# Nanobody substitutions at an acidic site on a Phenylobacterium RNase H domain protein

A surface rich in carboxylates is hard to bind, because each one that gives up its water needs another polar partner. This site on an RNase H type-1 domain-containing protein from Phenylobacterium combines an acidic loop with a partly nonpolar helix and a nearby arginine. All structures and effects on binding described here are computational predictions, not measurements.

Target sequence: MSKTTRIWTQSSYHPAFKCGGWAYVRDDASGVSGQAGGDRYTTPVRMALTGLITALKEAPKGAVAIHTDNAEVVRVGAMLAKGLQPQGDEAPEDDLDLWAQLAAALPGRPATFARSGPDPKTPNAFAGAWADLARDKANAKGVFSSAIPKPNLAKVAGL

Starting nanobody: DVQLVESGGGLVHPGGSLRLSCAASGRTFSISVMGWFRQAPGKDREFVAAILLSIGFTYYADSVQGRFTISRDNDKNSVYLQMNSLKPEDTAVYYCAATTKTSISRSSDYWAYWGRGTQVTVSS

In silico complex, binder last:
């Protein structure tokens, strides 16, 4: 019996500098892992999608439960997970390259999307803090990604 | 600045094929995405296909997925649209478009540069 992989992902964006960060915490059969990364000259939606796509590409096969505070990712992601395509004015008009990559990462696995709340004792809050740090690092250094160190992951609340 | 010139349009029977070409000239180093839109009489211009020039990632409208293929030749600053299994509803003026932005959008306002268009007519 496979353990359902759980993913909490968060992004952060500085509108004045147009830089952003993303981070995720993933809990799967191999334990807890995470990554953070960022970019310059980006958008909030691009950061949210990049983090989630990265988490999914590295996840083991099987069911996933995805948590994020991004309402559009929850709404559109849930449709994509059911094999549906958003239509009309509900369809994303921009960032179609990343939406297509998310859609490609979902087939062959049951996936659920849930919108995370503001509770500070959650893996989502941990990911949010790391996304903020990644945003600031990307402002200085440009595009990057890196693993979240194991000692930091040991402190994640709400697992 | 940037000019886009389409070619390859014409008249074809249903089930047939056409290949459109778009050559870019001018300040082409700044272009990140090229693509195709089309406009049938009495309808709004609609997105058909796009390609990210740097990595070759392609994206298609649902109505053409599996029938149309976009490709690039960066040495010639050109993109191509291979249109197979053509249907009467594919009849339209096809426009090449380009943008300096690094993301694909179906919104025509997102795209800075446009060609004059080439007519494709699918009729028995």
């Amino acid at each position: 019996m496979s353990k359902t992989t759980r993913i909490w992902t968060q992004s952060s964006y500085h509108p004045a500098f147009k830089c952003g960060g993303w981070a995720y915490v993933r809990d799967d059969a191999s334990g807890v892992s995470g990554q953070a990364g960022g970019d310059r000259y980006t958008t909030p939606v691009r950061m949210a999608l990049t983090g989630l796509i990265t988490a999914l590409k590295e996840a083991p096969k099987g069911a996933v439960a995805i948590h994020t505070d991004n309402a559009e990712v929850v709404r559109v992601g849930a449709m994509l997970a059911k094999g549906l395509q958003p239509q009309g004015d509900e369809a994303p008009e921009d960032d179609l390259d990343l939406w297509a990559q998310l859609a490609a990462a979902l087939p062959g696995r049951p996936a659920t999307f849930a919108r995370s709340g503001p509770d500070p004792k959650t893996p989502n809050a941990f990911a949010g803090a790391w996304a903020d740090l990644a945003r600031d690092k990307a402002n200085a250094k440009g595009v990057f990604s890196s693993a979240i160190p194991k000692p930091n992951l040991a402190k994640v609340a709400g697992l | 600045d940037v000019q886009l010139v389409e070619s390859g349009g014409g008249l074809v029977h249903p089930g047939g094929s056409l290949r459109l070409s778009c050559a870019a000239s001018g300040r082409t180093f700044s272009i990140s995405v090229m693509g195709w839109f089309r406009q049938a009489p009495g309808k709004d211009r609609e997105f058909v296909a796009a390609i990210l020039l740097s990595i070759g990632f392609t994206y298609y409208a649902d109505s053409v997925q599996g029938r149309f293929t976009i490709s690039r030749d960066n040495d010639k600053n050109s993109v191509y649209l291979q249109m197979n299994s053509l249907k009467p509803e594919d009849t339209a003026v096809y426009y090449c478009a380009a943008t300096t932005k690094t993301s694909i959008s179906r919104s025509s306002d997102y795209w800075a540069y446009w060609g004059r268009g080439t007519q494709v007519t699918v009729s028995s």

Numbering is sequential along each chain, not by an antibody scheme. Each round alters the template, the best nanobody so far.

Initially, the binder's CDR3 follows the target loop from Pro92 to Asp95 and reaches helix residues Leu96 and Asp97. In CDR2, Phe57 rests on target Asp97 and Gln101, and Tyr59 on target Leu96 and Ala100.

## The target's acidic loop and adjoining helix

In round 1, L52F + I104P is expected to hurt binding greatly. No reliable complex is predicted. Binder Leu52 only grazes target Asp97, but Ile104 lies against target Leu96 and Asp97 and hydrogen-bonds through its backbone to both and to Asp95. Proline lacks an amide hydrogen and could disrupt that pairing, although L52F may contribute. The template stays.

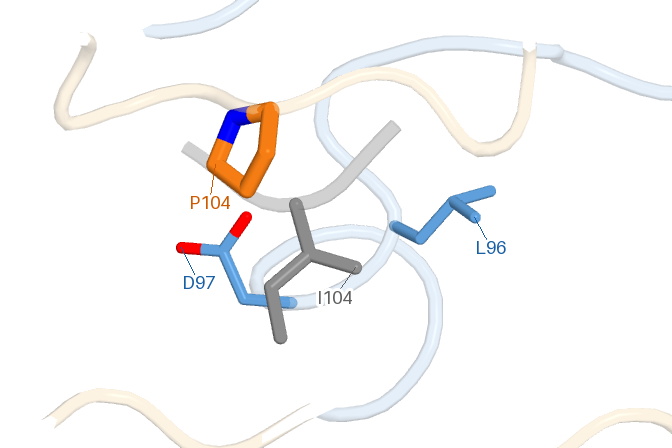
I104P, overlaid on the earlier pose near Leu96 and Asp97, with the old side chain gray, the new one orange and target residues blue. The close-ups each come from a single predicted structure, whose polar contacts are dashed; only those that persist from model to model count as bonds in the text.

Round 2 introduces S107R, which is expected to help greatly. The serine hardly reaches target Glu93, whereas arginine lies against it and forms a salt bridge with target Asp94. A longer, positive side chain plausibly suits this acidic loop. The variant becomes the template.

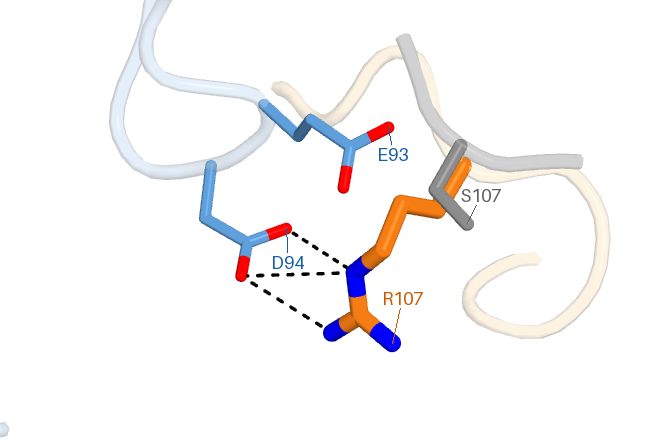
S107R beside target Glu93 and Asp94.

R106N + R107N, in round 3, is expected to help further and is carried forward. Binder Asn106 loses the hydrogen bond to the target Pro92 backbone but keeps its backbone pairing with Glu93 and its packing on Glu93 and Leu96. Asn107 gives up the salt bridge and hydrogen-bonds to Glu93.

Target Asp94 now forms a salt bridge with binder Lys101 and takes a hydrogen bond from Ser103 instead of Ser105, while Ser103 also settles against target Asp95. Neutral polar groups thus seem able to serve this loop, though neither substitution can be credited alone.

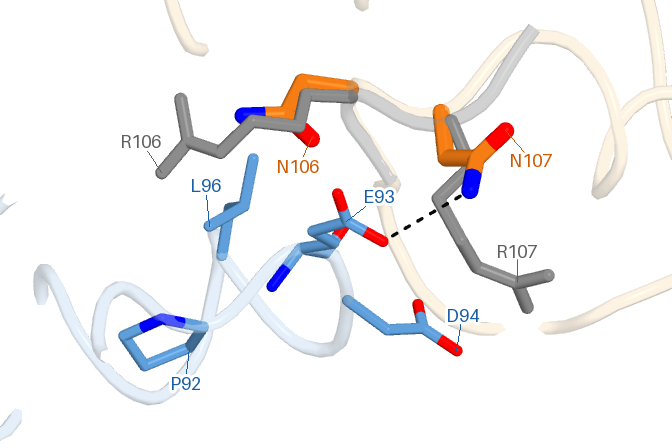
R106N + R107N with target Pro92, Glu93, Asp94 and Leu96.

## The surface around target Arg46

Round 4 tests T102D, which is expected to hurt. Binder Thr102 only brushes target Tyr41, Arg46 and Asp97, while the aspartate hydrogen-bonds to Arg46 through its backbone. Binder Ser103 shifts its hydrogen bonding from target Asp94 to Arg46 and Asp95, and the Lys101 salt bridge disappears. This rearrangement may cost more than it returns, and the template is retained.

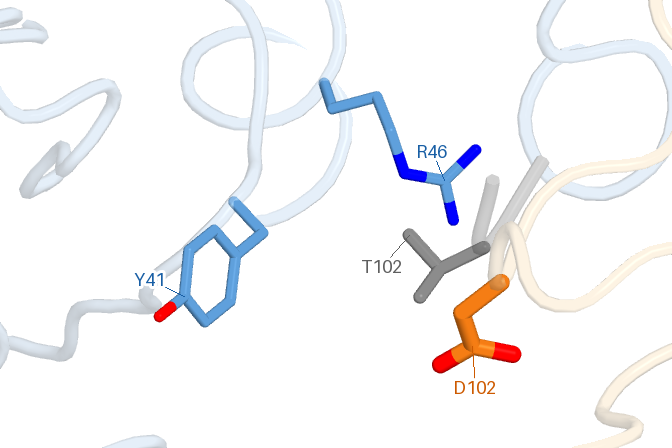
T102D near target Tyr41 and Arg46.

With T102R + S103N in round 5, the change is again expected to hurt. Binder Arg102 gains a salt bridge with target Asp39 and a hydrogen bond to the Arg40 backbone. Asn103 keeps the serine's contacts with target Arg46 and Asp94 but loses Asp95. The contacts do not clearly explain the decline, and both substitutions are dropped.

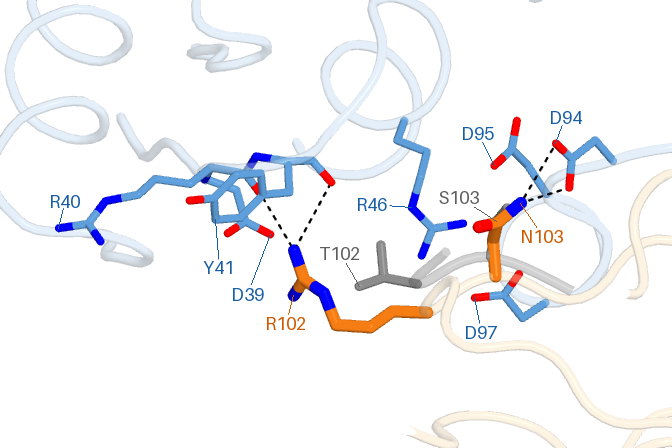
T102R + S103N among target Asp39, Arg40, Arg46, Asp94 and Asp95.

## CDR2 and CDR3 against the target helix

Round 6 combines L52Y + I104K and is expected to hurt severely. The binder has no dependable placement. Lysine might seem suited to an acidic site, but it replaces a branched hydrocarbon that covers target Leu96, and tyrosine adds bulk near target Asp97. Either could be responsible, and neither is kept.

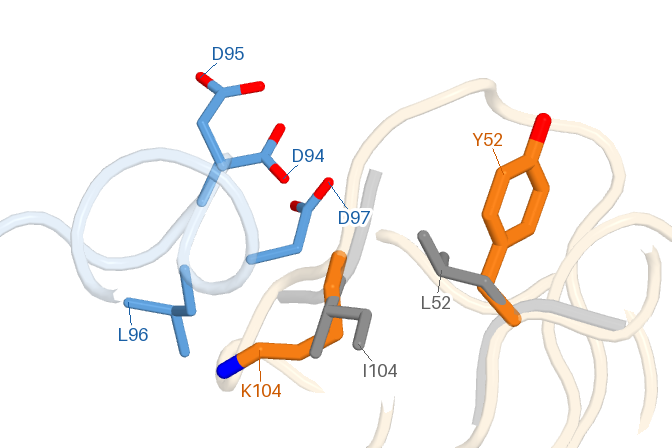
L52Y + I104K, overlaid on the earlier pose near target Asp94, Asp95, Leu96 and Asp97.

Y59V + S103A follows in round 7 and is expected to hurt greatly. Binder Val59 still touches target Leu96 but no longer reaches Ala100, which Phe57 picks up. Ala103 retains only target Arg46. Binder Ser105 regains its bond to target Asp94, but Lys101 loses its salt bridge and Asn107 leaves Glu93. Reduced coverage of both helix and loop may explain the result. The template stands.

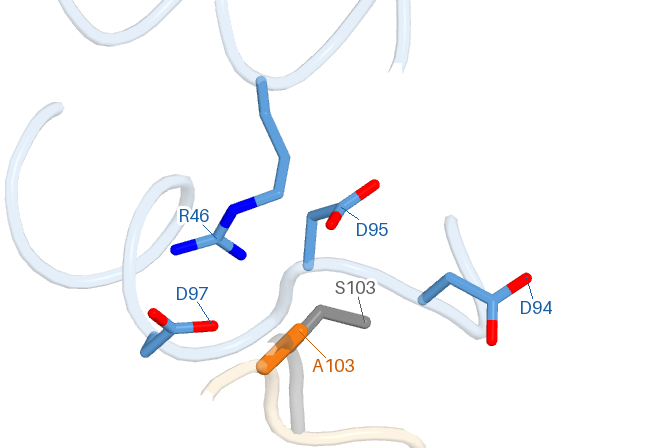
S103A near target Arg46, Asp94, Asp95 and Asp97.

For round 8, L52F + S103A is expected to hurt badly and is not adopted. No trustworthy pose emerges. Alanine cannot make the serine's hydrogen bond to target Asp94, but it appears within a predicted complex in round 7. All three pairs with an aromatic ring at binder position 52 lack a reliable pose, suggesting limited room beside target Asp97.

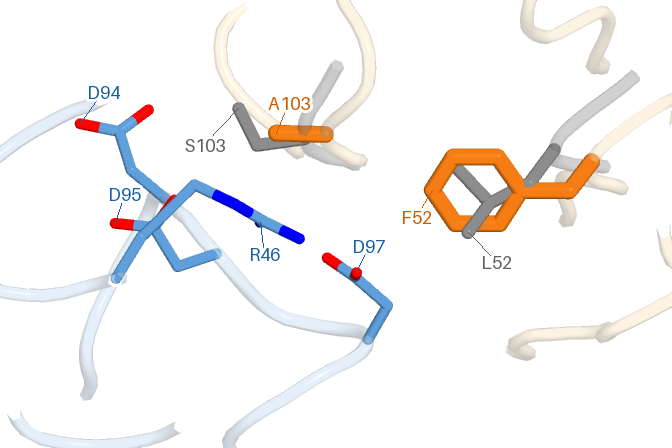
L52F + S103A with target Arg46, Asp94, Asp95 and Asp97.

Round 9 brings Y59M + K101E, which is expected to hurt greatly. Its placement is uncertain. Methionine removes the flat ring covering target Leu96 and Ala100, and glutamate puts a negative charge where lysine pairs with target Asp94. Poorer packing and repulsion are both plausible, and the template is unchanged.

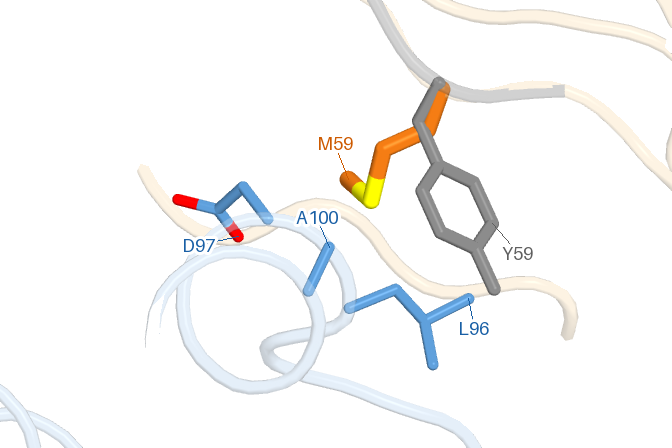
Y59M, overlaid on the earlier pose near target Leu96, Asp97 and Ala100.

## Binder contacts from target Glu93 to Gln101

K101L + N106V, in round 10, is expected to hurt heavily and is set aside. The complex cannot be placed reliably. Leucine cannot form the salt bridge to target Asp94, and valine's branching may disfavor the backbone shape that pairs binder position 106 with target Glu93.

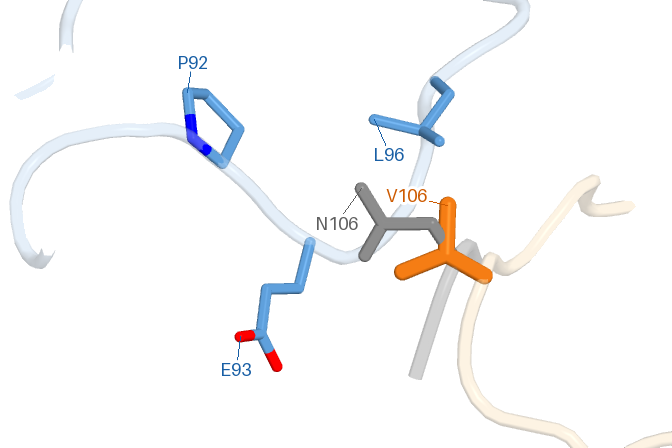
N106V beside target Pro92, Glu93 and Leu96.

In round 11, K101R + I104Y is expected to hurt greatly. The binder adopts a different pose. Arg101 keeps the positive charge but finds no stable target partner. Tyr104 packs and pairs its backbone with target Glu93, abandoning the isoleucine's contacts from Asp95 to Asp97. The ring may not fit the original seat, and the template stays.

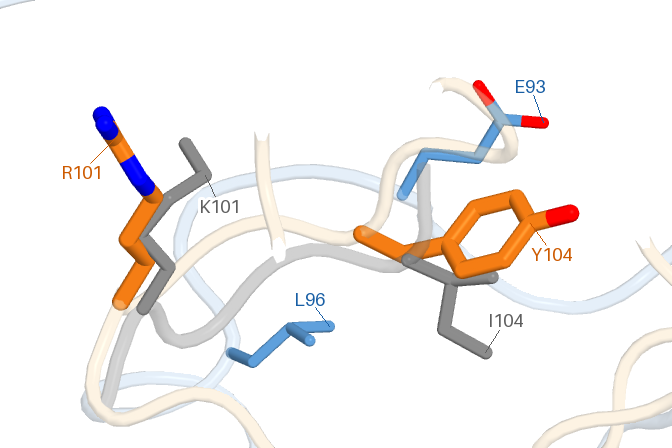
K101R + I104Y near target Glu93 and Leu96, with the old binder overlaid on the new pose.

Round 12 pairs I104P + N106R, and this too is expected to hurt severely. No credible pose results, and the pair is dropped. Arginine at binder position 106 is compatible with the starting complex, so the likelier cause is proline disturbing the backbone bonds to target Asp95, Leu96 and Asp97.

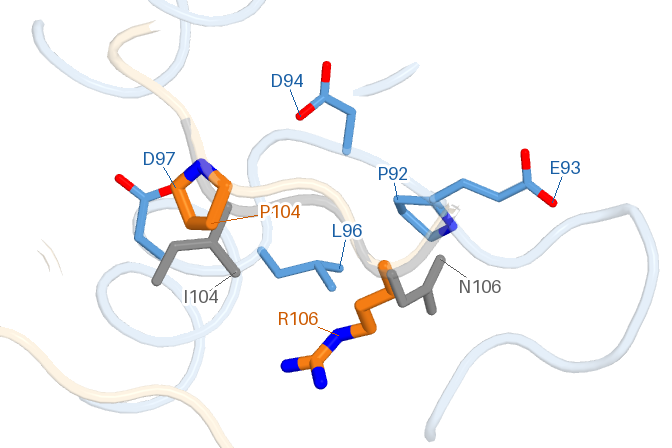
I104P + N106R, overlaid on the earlier pose near target Glu93, Leu96 and Asp97.

The substitutions in round 13, F57D + K101M, are expected to hurt greatly. The binding mode is unresolved. Aspartate replaces the ring on target Asp97 and Gln101 with a charge that Asp97 should repel, while methionine removes the charge facing target Asp94. Their effects cannot be separated, and the template is retained.

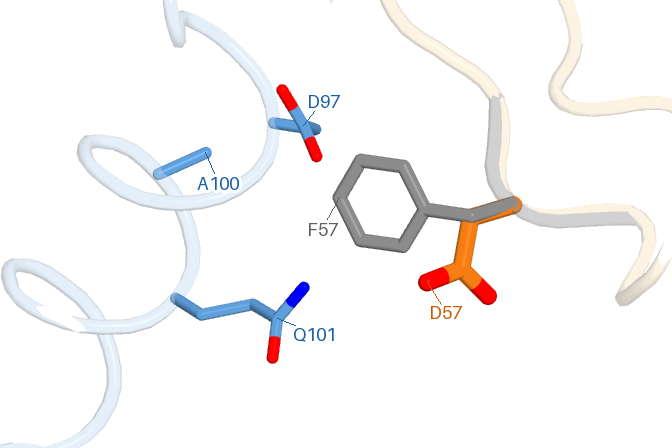
F57D, overlaid on the earlier pose near target Asp97, Ala100 and Gln101.

S105G alone, in round 14, is expected to hurt greatly. It leaves no reliable complex. Binder Ser105 hydrogen-bonds to the target Glu93 backbone and rests against Asp94. Glycine removes the hydroxyl and loosens the chain, so the serine probably helps hold CDR3 against the loop. It stays in the template.

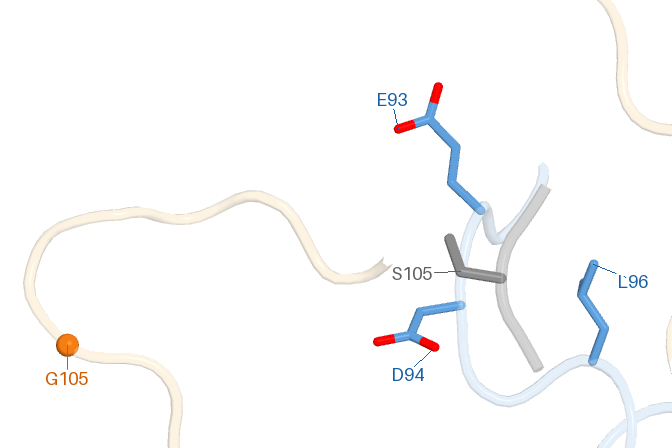
S105G, overlaid on the earlier pose near target Glu93, Asp94 and Leu96.

## CDR3 between target Arg46 and the acidic loop

Round 15 introduces T102P + S103D, which is expected to hurt greatly. No convincing pose is found. Proline restricts the CDR3 backbone, and aspartate at binder position 103, although near target Arg46, would also face Asp94 and Asp95. Strain or repulsion could be responsible, and neither substitution is kept.

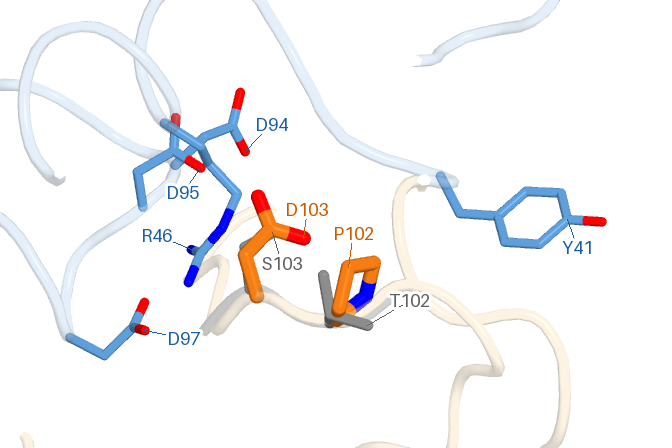
T102P + S103D near target Tyr41, Arg46, Asp94 and Asp95.

T102D + S103G, in round 16, is expected to help and becomes the template. Binder Asp102 sits near the like charge of target Asp39, and Gly103 only skims target Arg46 and Asp97. Binder Ser105 regains its hydrogen bond to target Asp94, but the Lys101 salt bridge is lost, as is packing by Asn107 on Glu93 and by Tyr110 on Asp94.

These contacts do not explain the gain. Because T102D alone is expected to hurt the same template, glycine makes the difference in this context, perhaps by letting CDR3 relax.

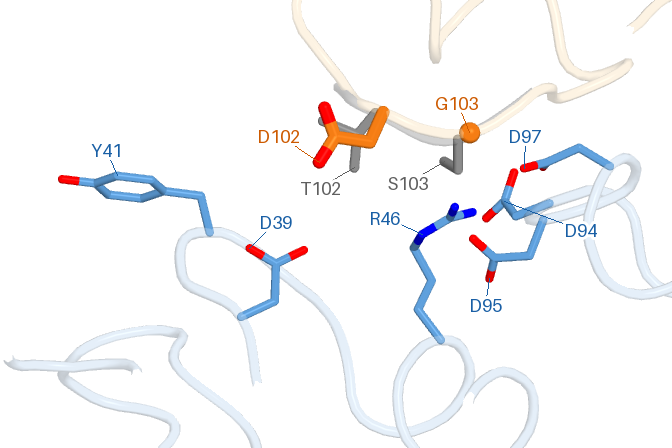
T102D + S103G with target Asp39, Arg46, Asp94, Asp95 and Asp97.

In round 17, I104L + N106S is expected to hurt greatly and is not carried forward. The pose becomes unreliable. Leucine keeps the isoleucine's nonpolar character but branches differently against target Leu96 and Asp97, while serine offers less surface to Glu93 and Leu96. Either change could loosen the fit.

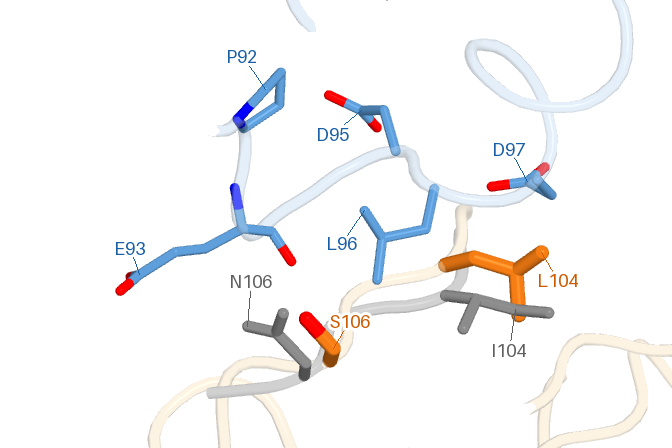
I104L + N106S, overlaid on the earlier pose near target Glu93, Asp95, Leu96 and Asp97.

## What the target wants from a binder

The best design comes from round 16 and differs from the start by T102D + S103G + R106N + S107N. Its interface is confidently predicted, and it is expected to bind much better than the start.

Final nanobody: DVQLVESGGGLVHPGGSLRLSCAASGRTFSISVMGWFRQAPGKDREFVAAILLSIGFTYYADSVQGRFTISRDNDKNSVYLQMNSLKPEDTAVYYCAATTKDGISNNSDYWAYWGRGTQVTVSS

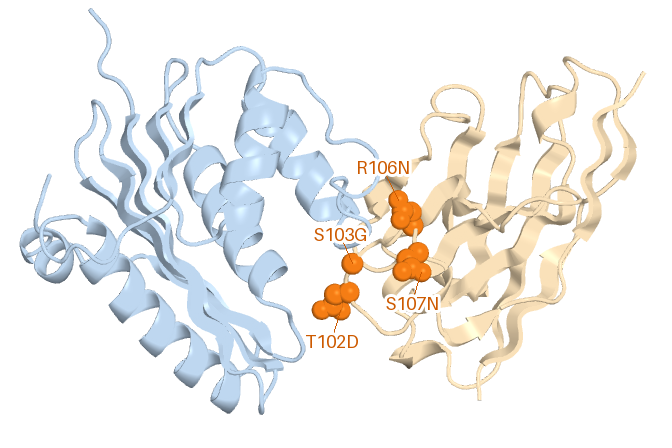
The final complex, with the target pale blue, the binder pale orange and side chains that differ from the start as orange spheres.

The predictions favor a CDR3 that pairs its backbone with the target from Glu93 to Asp97. Binder Ile104 supplies branched, nonpolar packing on target Leu96 and Asp97, and Ser105 offers a small hydroxyl to Glu93 and Asp94. Asparagines at binder positions 106 and 107 suit target Glu93, and glycine at 103 is favored alongside Asp102. On the target helix, the predictions favor aromatic Phe57 and Tyr59, with aliphatic Leu52 beside Asp97.

They disfavor glycine at binder position 105. From paired substitutions only, they also argue against replacing Ile104 or Lys101, removing the CDR2 rings, or adding a ring at 52. Although the site is acidic, the best design has no predicted salt bridge to it, and backbone fit and neutral hydrogen bonds appear to matter more than added positive charge.